# Reading a Binder Interface One Change at a Time

A tryptophan in a proline-rich loop gives this target its most distinctive feature: a broad aromatic surface with a greasy rim. The target is an SRPBCC family protein from Actinomycetes, and the sequence shown may be one domain of it. The binder is a small protein of 79 residues.

Target sequence: MNPDPYPGIHWPPGWGPDRCDSFVNHRRRTSASADTVFARLAAVEEWPKWQRAVDRTEVAEDLAVGSRFVVVSPPHTFDGIVGEFVPPSRFGWAAVGDQLSFYQSWLLLDEPGGGALVIFEEASRGLAALLHATGRAELTRGWLDTLPPEP

Starting design: MKRILTKKQLLKLLSKFYKEVAKGYKLDTVRAFETVFFRAFFKLKAYFEKNNLELTEEHYDILDGAKDDLFEEFERRRQ

A model of the two together, with the target as the first chain:
């Protein structure tokens, strides 16, 4: 199911659900807390261990808005830039490549009974976004697939 | 209480950060332009947070237009 874009997601200038070549959203309930999910996202150097699409990352410093890193996700090599870093609820980053660029935003909302609602949205541009939109949806589910299930 | 900058002040800051970041790049590809603009915007966002300044919806509209203007200038220069 593809829900409507979530209005609480923050987008940088020129990006958004209506300002991209491909838009993907995923929502998932997990038994993990927002703090736990955020910590996983903030550990960019560990992404290759749980997101199969990511072969390698290069991270030189602690992350904050504007921090830079490299993400190798064949056939792409991305310049990564942190766009939002608000523990435990918001993590956002831009990926800039030759044929694909995107902004990926996470909103993490603790639930009253435990666990969290994970809201993932990604706006993509470039030739790869236009040609492989279905593949992008499947590949991006990988960001959520290893989260603990809802209890 | 957060302060709200004028359009002129906002664009002056964006231009400053854009020029600072652009010094480290060879602006000859769309990839380079996108990277430079993202970095400049995130520097501006960090500056606003540090200085208790509000980024309003009107500011975002202004920044959208400014990005388009910068992209057009980038395209002219590389042709």
């Amino acid at each position: 199911m593809n829900p409507d874009p979530y209005p609480g997601i923050h987008w940088p200038p020129g990006w958004g659900p209506d300002r991209c070549d491909s838009f993907v959203n995923h929502r998932r309930r997990t038994s993990a807390s927002a703090d736990t999910v955020f910590a996983r996202l903030a550990a960019v150097e560990e992404w290759p261990k749980w997101q199969r699409a990511v072969d390698r990352t290069e991270v030189a410093e602690d992350l904050a808005v504007g921090s830079r890193f490299v993400v190798v996700s064949p056939p792409h090599t991305f310049d990564g830039i942190v766009g939002e870093f608000v523990p435990p609820s918001r993590f956002g980053w831009a990926a800039v490549g030759d044929q694909l660029s995107f902004y990926q935003s996470w909103l993490l909302l603790d639930e009253p009974g435990g666990g969290a609602l994970v809201i993932f949205e990604e706006a993509s541009r470039g030739l790869a976004a236009l040609l492989h939109a279905t593949g992008r949806a499947e590949l991006t589910r990988g960001w959520l697939d290893t989260l603990p299930p809802e209890p | 209480m957060k302060r709200i900058l004028t359009k002129k002040q906002l664009l002056k800051l964006l231009s400053k950060f854009y020029k600072e970041v652009a010094k480290g790049y060879k602006l000859d590809t769309v990839r380079a332009f996108e990277t430079v603009f993202f970095r400049a915007f995130f520097k501006l966002k960090a500056y606003f947070e540090k200085n208790n300044l509000e980024l309003t919806e009107e500011h975002y509209d202004i920044l959208d237009g400014a990005k388009d203007d910068l992209f057009e200038e980038f395209e002219r220069r590389r042709q």

The tryptophan is the target's Trp15, beside Pro12, Pro13 and Gly14. Nearby strands add the hydrophobic Ile81, Val82 and Val96, while Asp79 and Asp98 supply negative charge. The binder covers this site with helices 2 and 3. Its Phe38, Phe41 and Phe42 lie against the greasy surface, its Arg31 pairs with the two aspartates, and its Asp64 pairs with the target's Arg19.

All structures and rankings here are computed, and no experiment stands behind them. Each candidate is compared with the baseline, the best design so far.

## Candidate 1: p.Arg31Asn/p.Leu63Asn

This candidate changes Arg31 in helix 2 and Leu63 in helix 3. It ranks far lower, so the baseline stays. Arg31 forms salt bridges with the target's Asp79 and Asp98 and packs along Val96, Gly97 and Asp98; Asn31 keeps only a hydrogen bond to the backbone of Gly97. Asn63 still touches Pro13, as Leu63 does. The lost positive charge probably matters, though the pair cannot divide the blame.

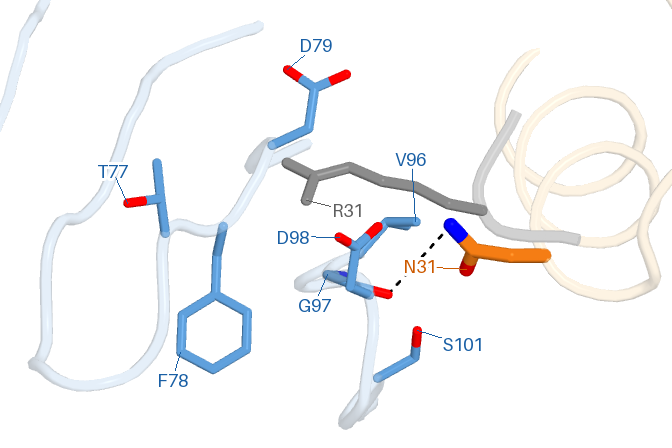
Close-up of p.Arg31Asn, with the old side chain gray, the new one orange and target residues including Asp79, Val96 and Asp98 blue. In every panel, a dashed line is a polar contact in that particular model; the text follows the consensus of the predictions, so the two can differ.

## Candidate 2: p.Tyr60Lys/p.Asp64Glu

Both changes fall in helix 3, facing the target's proline loop. The candidate ranks level with the baseline, which is kept. Tyr60 packs on Pro13, whereas Lys60 has no steady contact. Glu64 gives up the hydrogen bond to the backbone of Gly14 but keeps the salt bridge with Arg19. That retained charge pairing may help explain the small net effect.

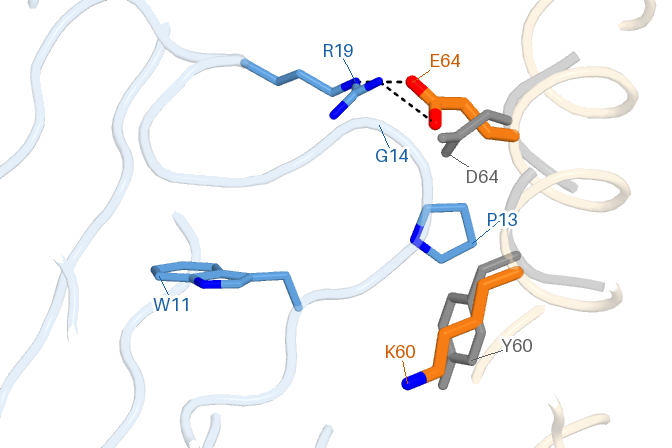
Close-up of p.Tyr60Lys and p.Asp64Glu near the target's Trp11, Pro13, Gly14 and Arg19.

## Candidate 3: p.Arg31Tyr

Here Arg31 changes alone. Predicted binding is far weaker, and the baseline is unchanged. The salt bridges with Asp79 and Asp98 disappear, along with the packing on Val96 and Gly97, and Tyr31 makes only marginal contact with Asp98. A neutral aromatic ring presumably cannot replace a positive charge beside two acids.

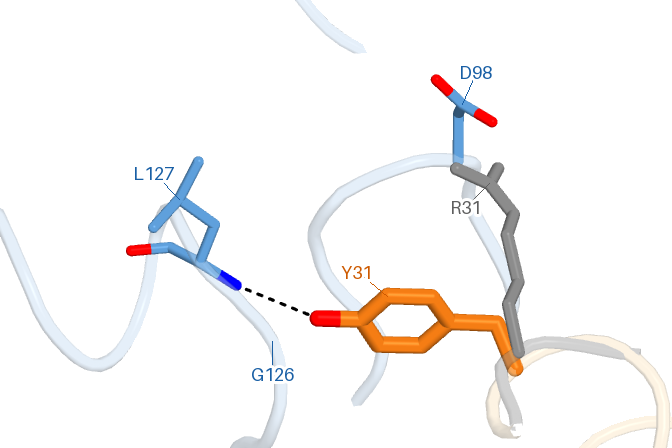
Close-up of p.Arg31Tyr, with the old binder laid onto the new pose and the target's Asp98, Gly126 and Leu127 drawn.

## Candidate 4: p.Thr35Leu

Thr35 sits in helix 2, one turn on from Arg31. With this single change the candidate ranks higher and becomes the new baseline. Thr35 hydrogen-bonds to the target's Asp79; Leu35 loses that bond but packs on Asp79, Ile81 and Val96. The larger hydrophobic side chain likely suits the greasy strand residues better, even though Phe38 and Phe42 each lose a contact.

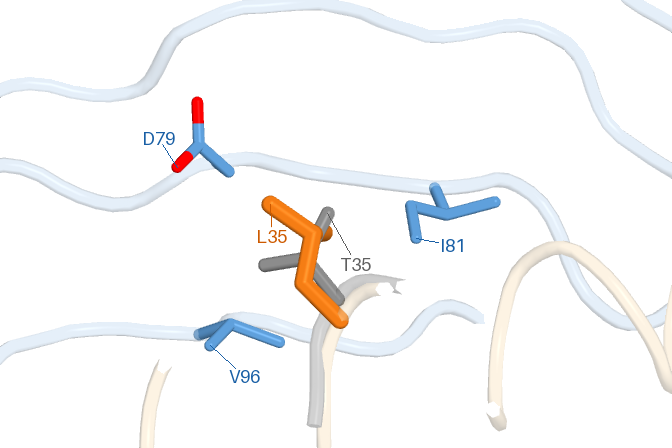
Close-up of p.Thr35Leu beside the target's Asp79, Ile81 and Val96.

## Candidate 5: p.Tyr25Trp

Tyr25 lies in a loop at the edge of the interface. The change is expected to give a weaker binder, so Leu35 and the rest of the baseline carry on as before. Tyr25 has only a fleeting contact with the target's Arg68, and Trp25 has none that lasts. Leu35 also loses its packing on Ile81, and Phe42 its packing on Pro12. Why a loop change should coincide with those losses is not clear from the contacts.

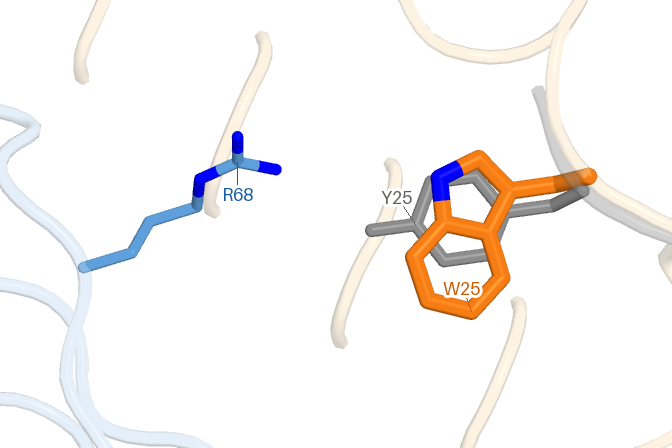
Close-up of p.Tyr25Trp near the target's Arg68.

## Candidate 6: p.Lys8Glu

Lys8 belongs to helix 1, and this change reverses its charge. Predicted affinity is essentially unchanged, and the baseline remains in place. Neither Lys8 nor Glu8 has a steady contact with the target, which probably accounts for the indifference.

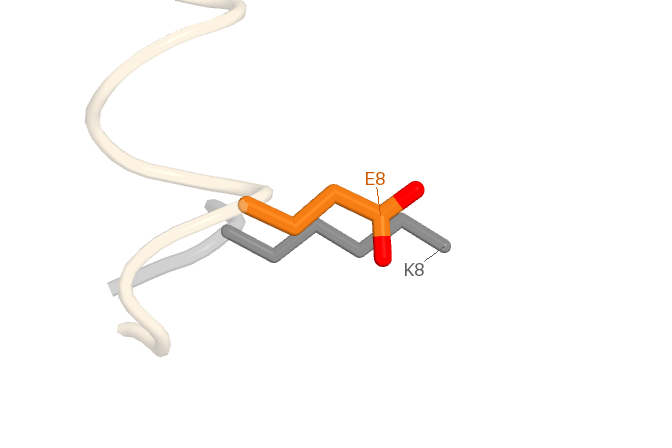
Close-up of p.Lys8Glu, with no target residue close enough to be drawn.

## Candidate 7: p.Phe41Tyr/p.Lys45Gly

These two helix 2 residues sit one turn apart. Together the changes bring a predicted loss, and the baseline holds. Tyr41 still packs on the target's Pro12 and Pro13, as Phe41 does. Lys45 packs on Val65 and hydrogen-bonds to the backbone of Gly83, while Gly45, with no side chain, keeps neither contact. That makes position 45 the likelier source of the loss, but the pairing leaves it unproven.

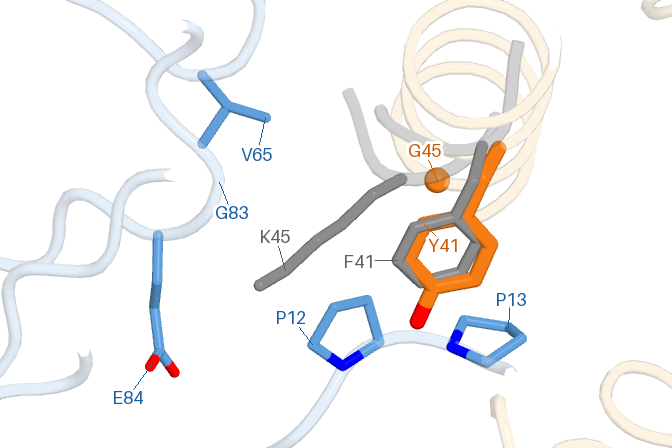
Close-up of p.Phe41Tyr and p.Lys45Gly near the target's Pro12, Pro13, Val65, Gly83 and Glu84.

## Candidate 8: p.Leu35Tyr/p.Leu63Met

This candidate revisits position 35 and changes Leu63 in helix 3. It ranks about even with the baseline, which is not replaced. Tyr35 packs on the same target residues as Leu35, namely Asp79, Ile81 and Val96, and Met63 stays against Pro13 like Leu63. Similar bulk in both places may explain the similar ranking.

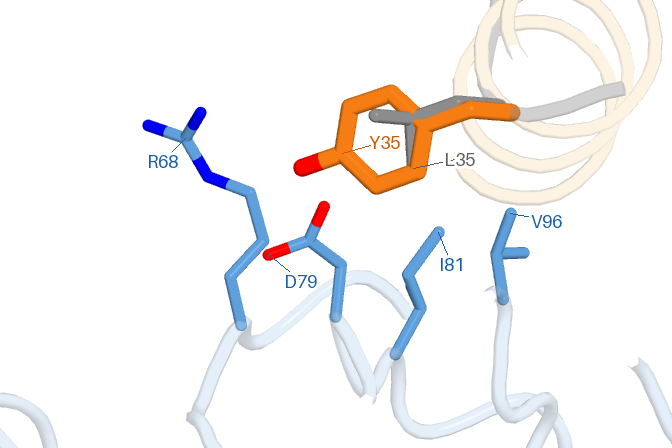
Close-up of p.Leu35Tyr near the target's Arg68, Asp79, Ile81 and Val96.

## Candidate 9: p.Leu63Gly/p.Asp64Asn

Two neighbors in helix 3 change here. The candidate ranks higher and is the new baseline, carrying Gly63 and Asn64 forward. On paper it gives things up: Gly63 hardly reaches the target's Pro13, and Asn64 lacks the charge for a salt bridge with Arg19. Asn64 does keep the hydrogen bond to the backbone of Gly14 and packs on Pro13 and Arg19, while Phe42 gains contact with Val82. These contacts do not fully explain the gain, nor show which change brings it.

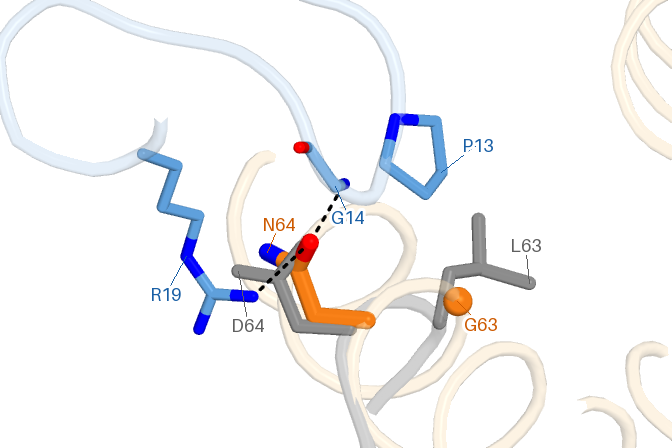
Close-up of p.Leu63Gly and p.Asp64Asn near the target's Pro13, Gly14 and Arg19.

## Candidate 10: p.Ala46Val/p.Lys67Tyr

Ala46 is in helix 2 and Lys67 in helix 3. The pair yields a predicted gain, and both changes join the baseline. Val46 packs on the target's Val65, which Ala46 only grazes. Lys67 sits near Arg125, a residue of like charge; Tyr67 instead hydrogen-bonds to Arg125 and packs on Pro13 and Gly14. Removing a charge clash while adding an aromatic ring plausibly helps, but Val46 may share the credit.

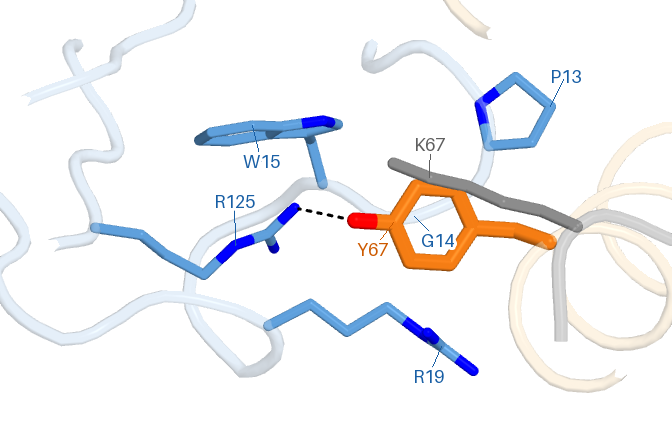
Close-up of p.Lys67Tyr near the target's Pro13, Gly14, Trp15, Arg19 and Arg125.

## Candidate 11: p.Leu35Val/p.Gly63Trp

One change trims the side chain at position 35; the other puts a large ring at position 63. Predicted binding is weaker, and the baseline keeps Leu35 and Gly63. Val35 packs on the target's Asp79 and Val96 just as Leu35 does, and Trp63 gains packing on Pro13. Elsewhere Glu34 loses its contact with Trp15. The contacts offer no firm reason, and the two changes cannot be separated.

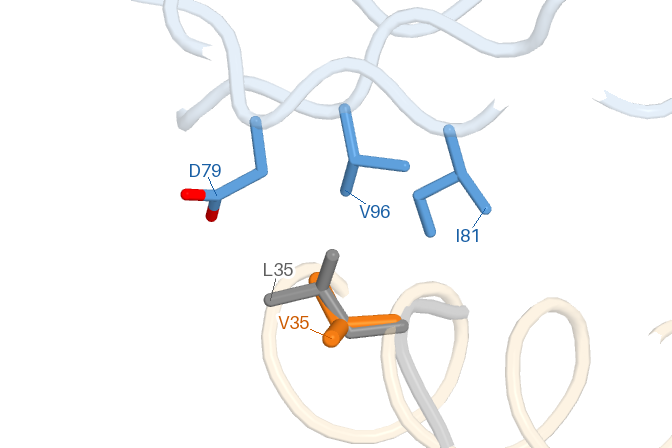
Close-up of p.Leu35Val near the target's Asp79, Ile81 and Val96.

## Candidate 12: p.Arg31Lys/p.Asn64Asp

Position 31 swaps one positive side chain for another, and position 64 returns to its original aspartate. The candidate is on a par with the baseline, which stays. Lys31 keeps the salt bridges with the target's Asp79 and Asp98 and the packing around them, though it loses Arg31's hydrogen bonds to the backbone of Thr77 and Val96. Asp64 regains a salt bridge with Arg19. The preserved positive charge at 31 likely limits any loss.

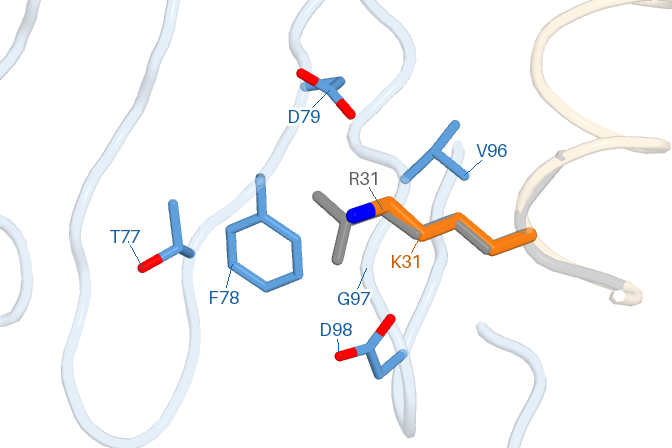
Close-up of p.Arg31Lys near the target's Thr77, Phe78, Asp79, Val96, Gly97 and Asp98.

## Candidate 13: p.Phe41Val/p.Phe42Tyr

Two adjacent phenylalanines of helix 2 change together. The candidate ranks far lower, leaving the baseline as it was. Val41 retains Pro13 but not Pro12. Tyr42 keeps Val65, Ile81 and Gly83 but loses Pro12 and Val82. Tyr60 picks up new contacts with the loop, evidently without compensating. Less bulk at 41 and added polarity at 42 both plausibly hurt on so greasy a surface.

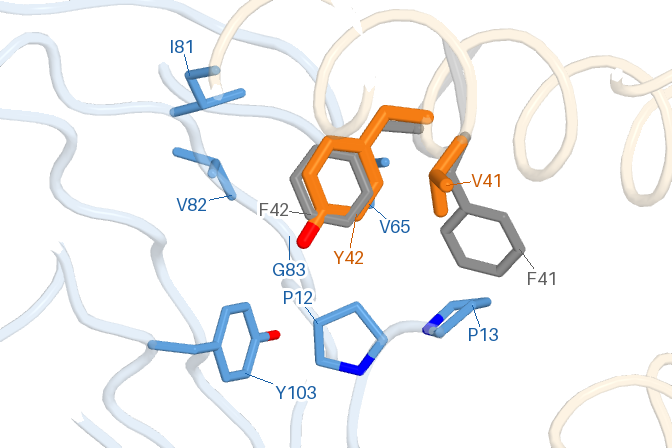
Close-up of p.Phe41Val and p.Phe42Tyr near the target's Pro12, Pro13, Val65, Ile81, Val82, Gly83 and Tyr103.

## Candidate 14: p.Phe38Tyr/p.Phe42Val

This pair also alters the aromatic face of helix 2. It is expected to be a much weaker binder, and the baseline does not move. Tyr38 gains hydrogen bonds to the backbone of the target's Ile81 and Gly83 but loses its packing on Trp15 and Val96. Val42 keeps only Val65 of the five residues that Phe42 covers. The smaller side chain at 42 probably leaves hydrophobic surface uncovered, although Tyr38 may contribute.

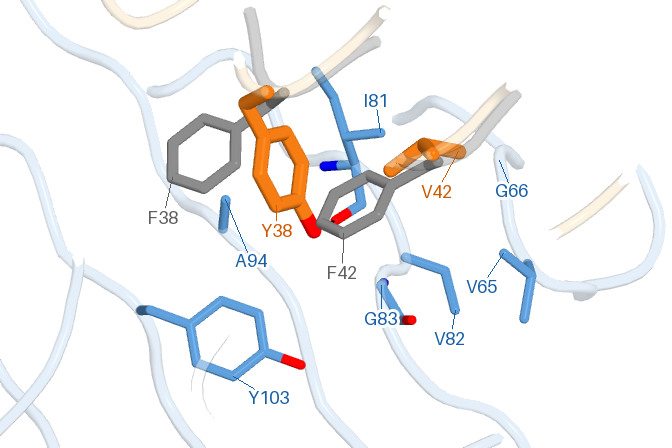
Close-up of p.Phe38Tyr and p.Phe42Val near the target's Val65, Gly66, Ile81, Val82, Gly83, Ala94 and Tyr103.

## Candidate 15: p.Arg31Thr/p.Asn64Gln

Position 31 becomes small and neutral, while position 64 gains length. The candidate ranks lower, and the baseline is retained. Thr31 has a hydrogen bond to the backbone of Gly97 but neither salt bridge. Gln64 keeps its bond to the backbone of Gly14 and adds one to Arg19. With contacts holding up at 64, the missing charge at 31 is the likelier cause, though not an isolated one.

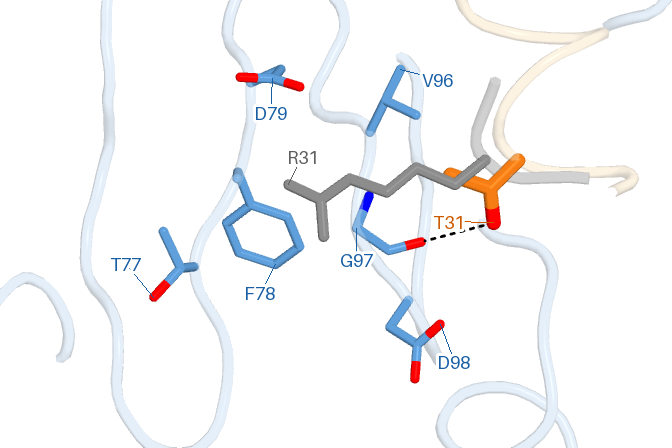
Close-up of p.Arg31Thr near the target's Thr77, Phe78, Asp79, Val96, Gly97 and Asp98.

## Candidate 16: p.Glu34Met/p.Asn64Tyr

Glu34 in helix 2 and Asn64 in helix 3 change together. A predicted loss follows, and neither change is kept. Met34 still packs on the target's Trp15 and Val96, but the salt bridge between Glu34 and Arg125 is gone. Tyr64 packs on Pro13 and Gly14 and bonds to the backbone of Trp15, yet loses Arg19. Losing the negative charge at 34 may weigh most, but the pair leaves that open.

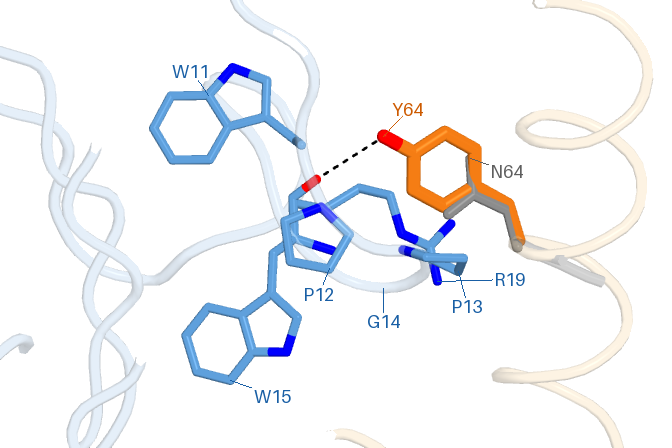
Close-up of p.Asn64Tyr near the target's Trp11, Pro12, Pro13, Gly14, Trp15 and Arg19.

## Candidate 17: p.Arg31Tyr/p.Lys45Thr

Both changes remove a positive charge from helix 2. Predicted affinity is far lower, and the baseline stands. The model does not settle on a trustworthy placement for this candidate, so its new contacts cannot be read. What is at stake is clear from the baseline: Arg31's salt bridges with Asp79 and Asp98, and Lys45's hydrogen bond to the backbone of Gly83. Losing the charge at 31 is a probable factor.

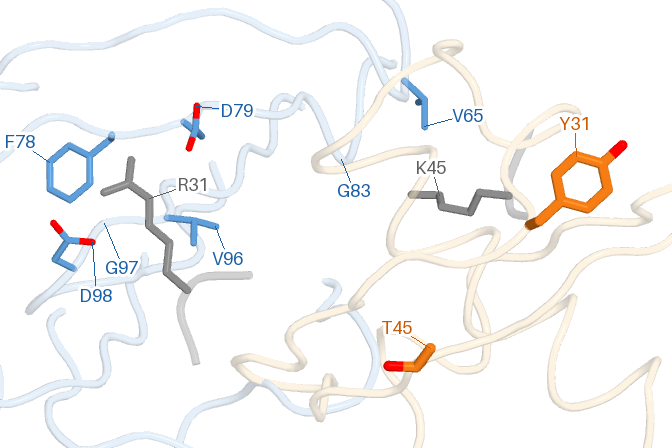
Close-up of p.Arg31Tyr and p.Lys45Thr, laid onto the earlier design's pose, near the target's Val65, Asp79, Gly83, Val96 and Asp98.

## The final design

The best design is the baseline set by candidate 10. It differs from the start by p.Thr35Leu/p.Ala46Val/p.Leu63Gly/p.Asp64Asn/p.Lys67Tyr, and it ranks far higher than the start.

Final design: MKRILTKKQLLKLLSKFYKEVAKGYKLDTVRAFELVFFRAFFKLKVYFEKNNLELTEEHYDIGNGAYDDLFEEFERRRQ

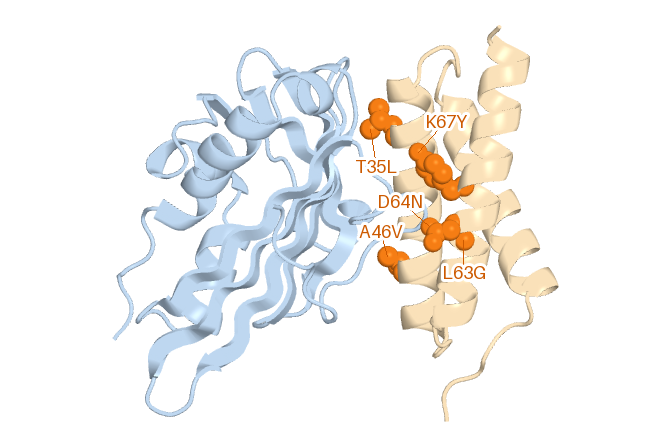
The whole final complex, with the target pale blue, the binder pale orange and the side chains that differ from the start shown as orange spheres.

## What this target wants from a binder

The predictions favor a positive side chain at binder position 31, facing the target's Asp79 and Asp98. Tyrosine there ranks far lower even on its own, while lysine holds level in a paired change. Asparagine and threonine also sit in lower-ranking pairs.

At position 35, leucine is favored over threonine, the clearest single gain. Tyrosine appears tolerated; valine falls in a lower-ranking pair. Phenylalanine looks best at 42, where both tyrosine and valine accompany large losses, and keeping it at 38 and 41 is the cautious choice.

Lys45 and Glu34 seem worth keeping for their polar contacts, but every test of them includes a second change. At 64, aspartate and asparagine both appear acceptable. Gly63 and Asn64 arrive together, as do Val46 and Tyr67, so their separate merits remain unknown.

What the predictions advise against is losing the positive charge at 31, or shrinking or adding polarity to the aromatic surface at 42.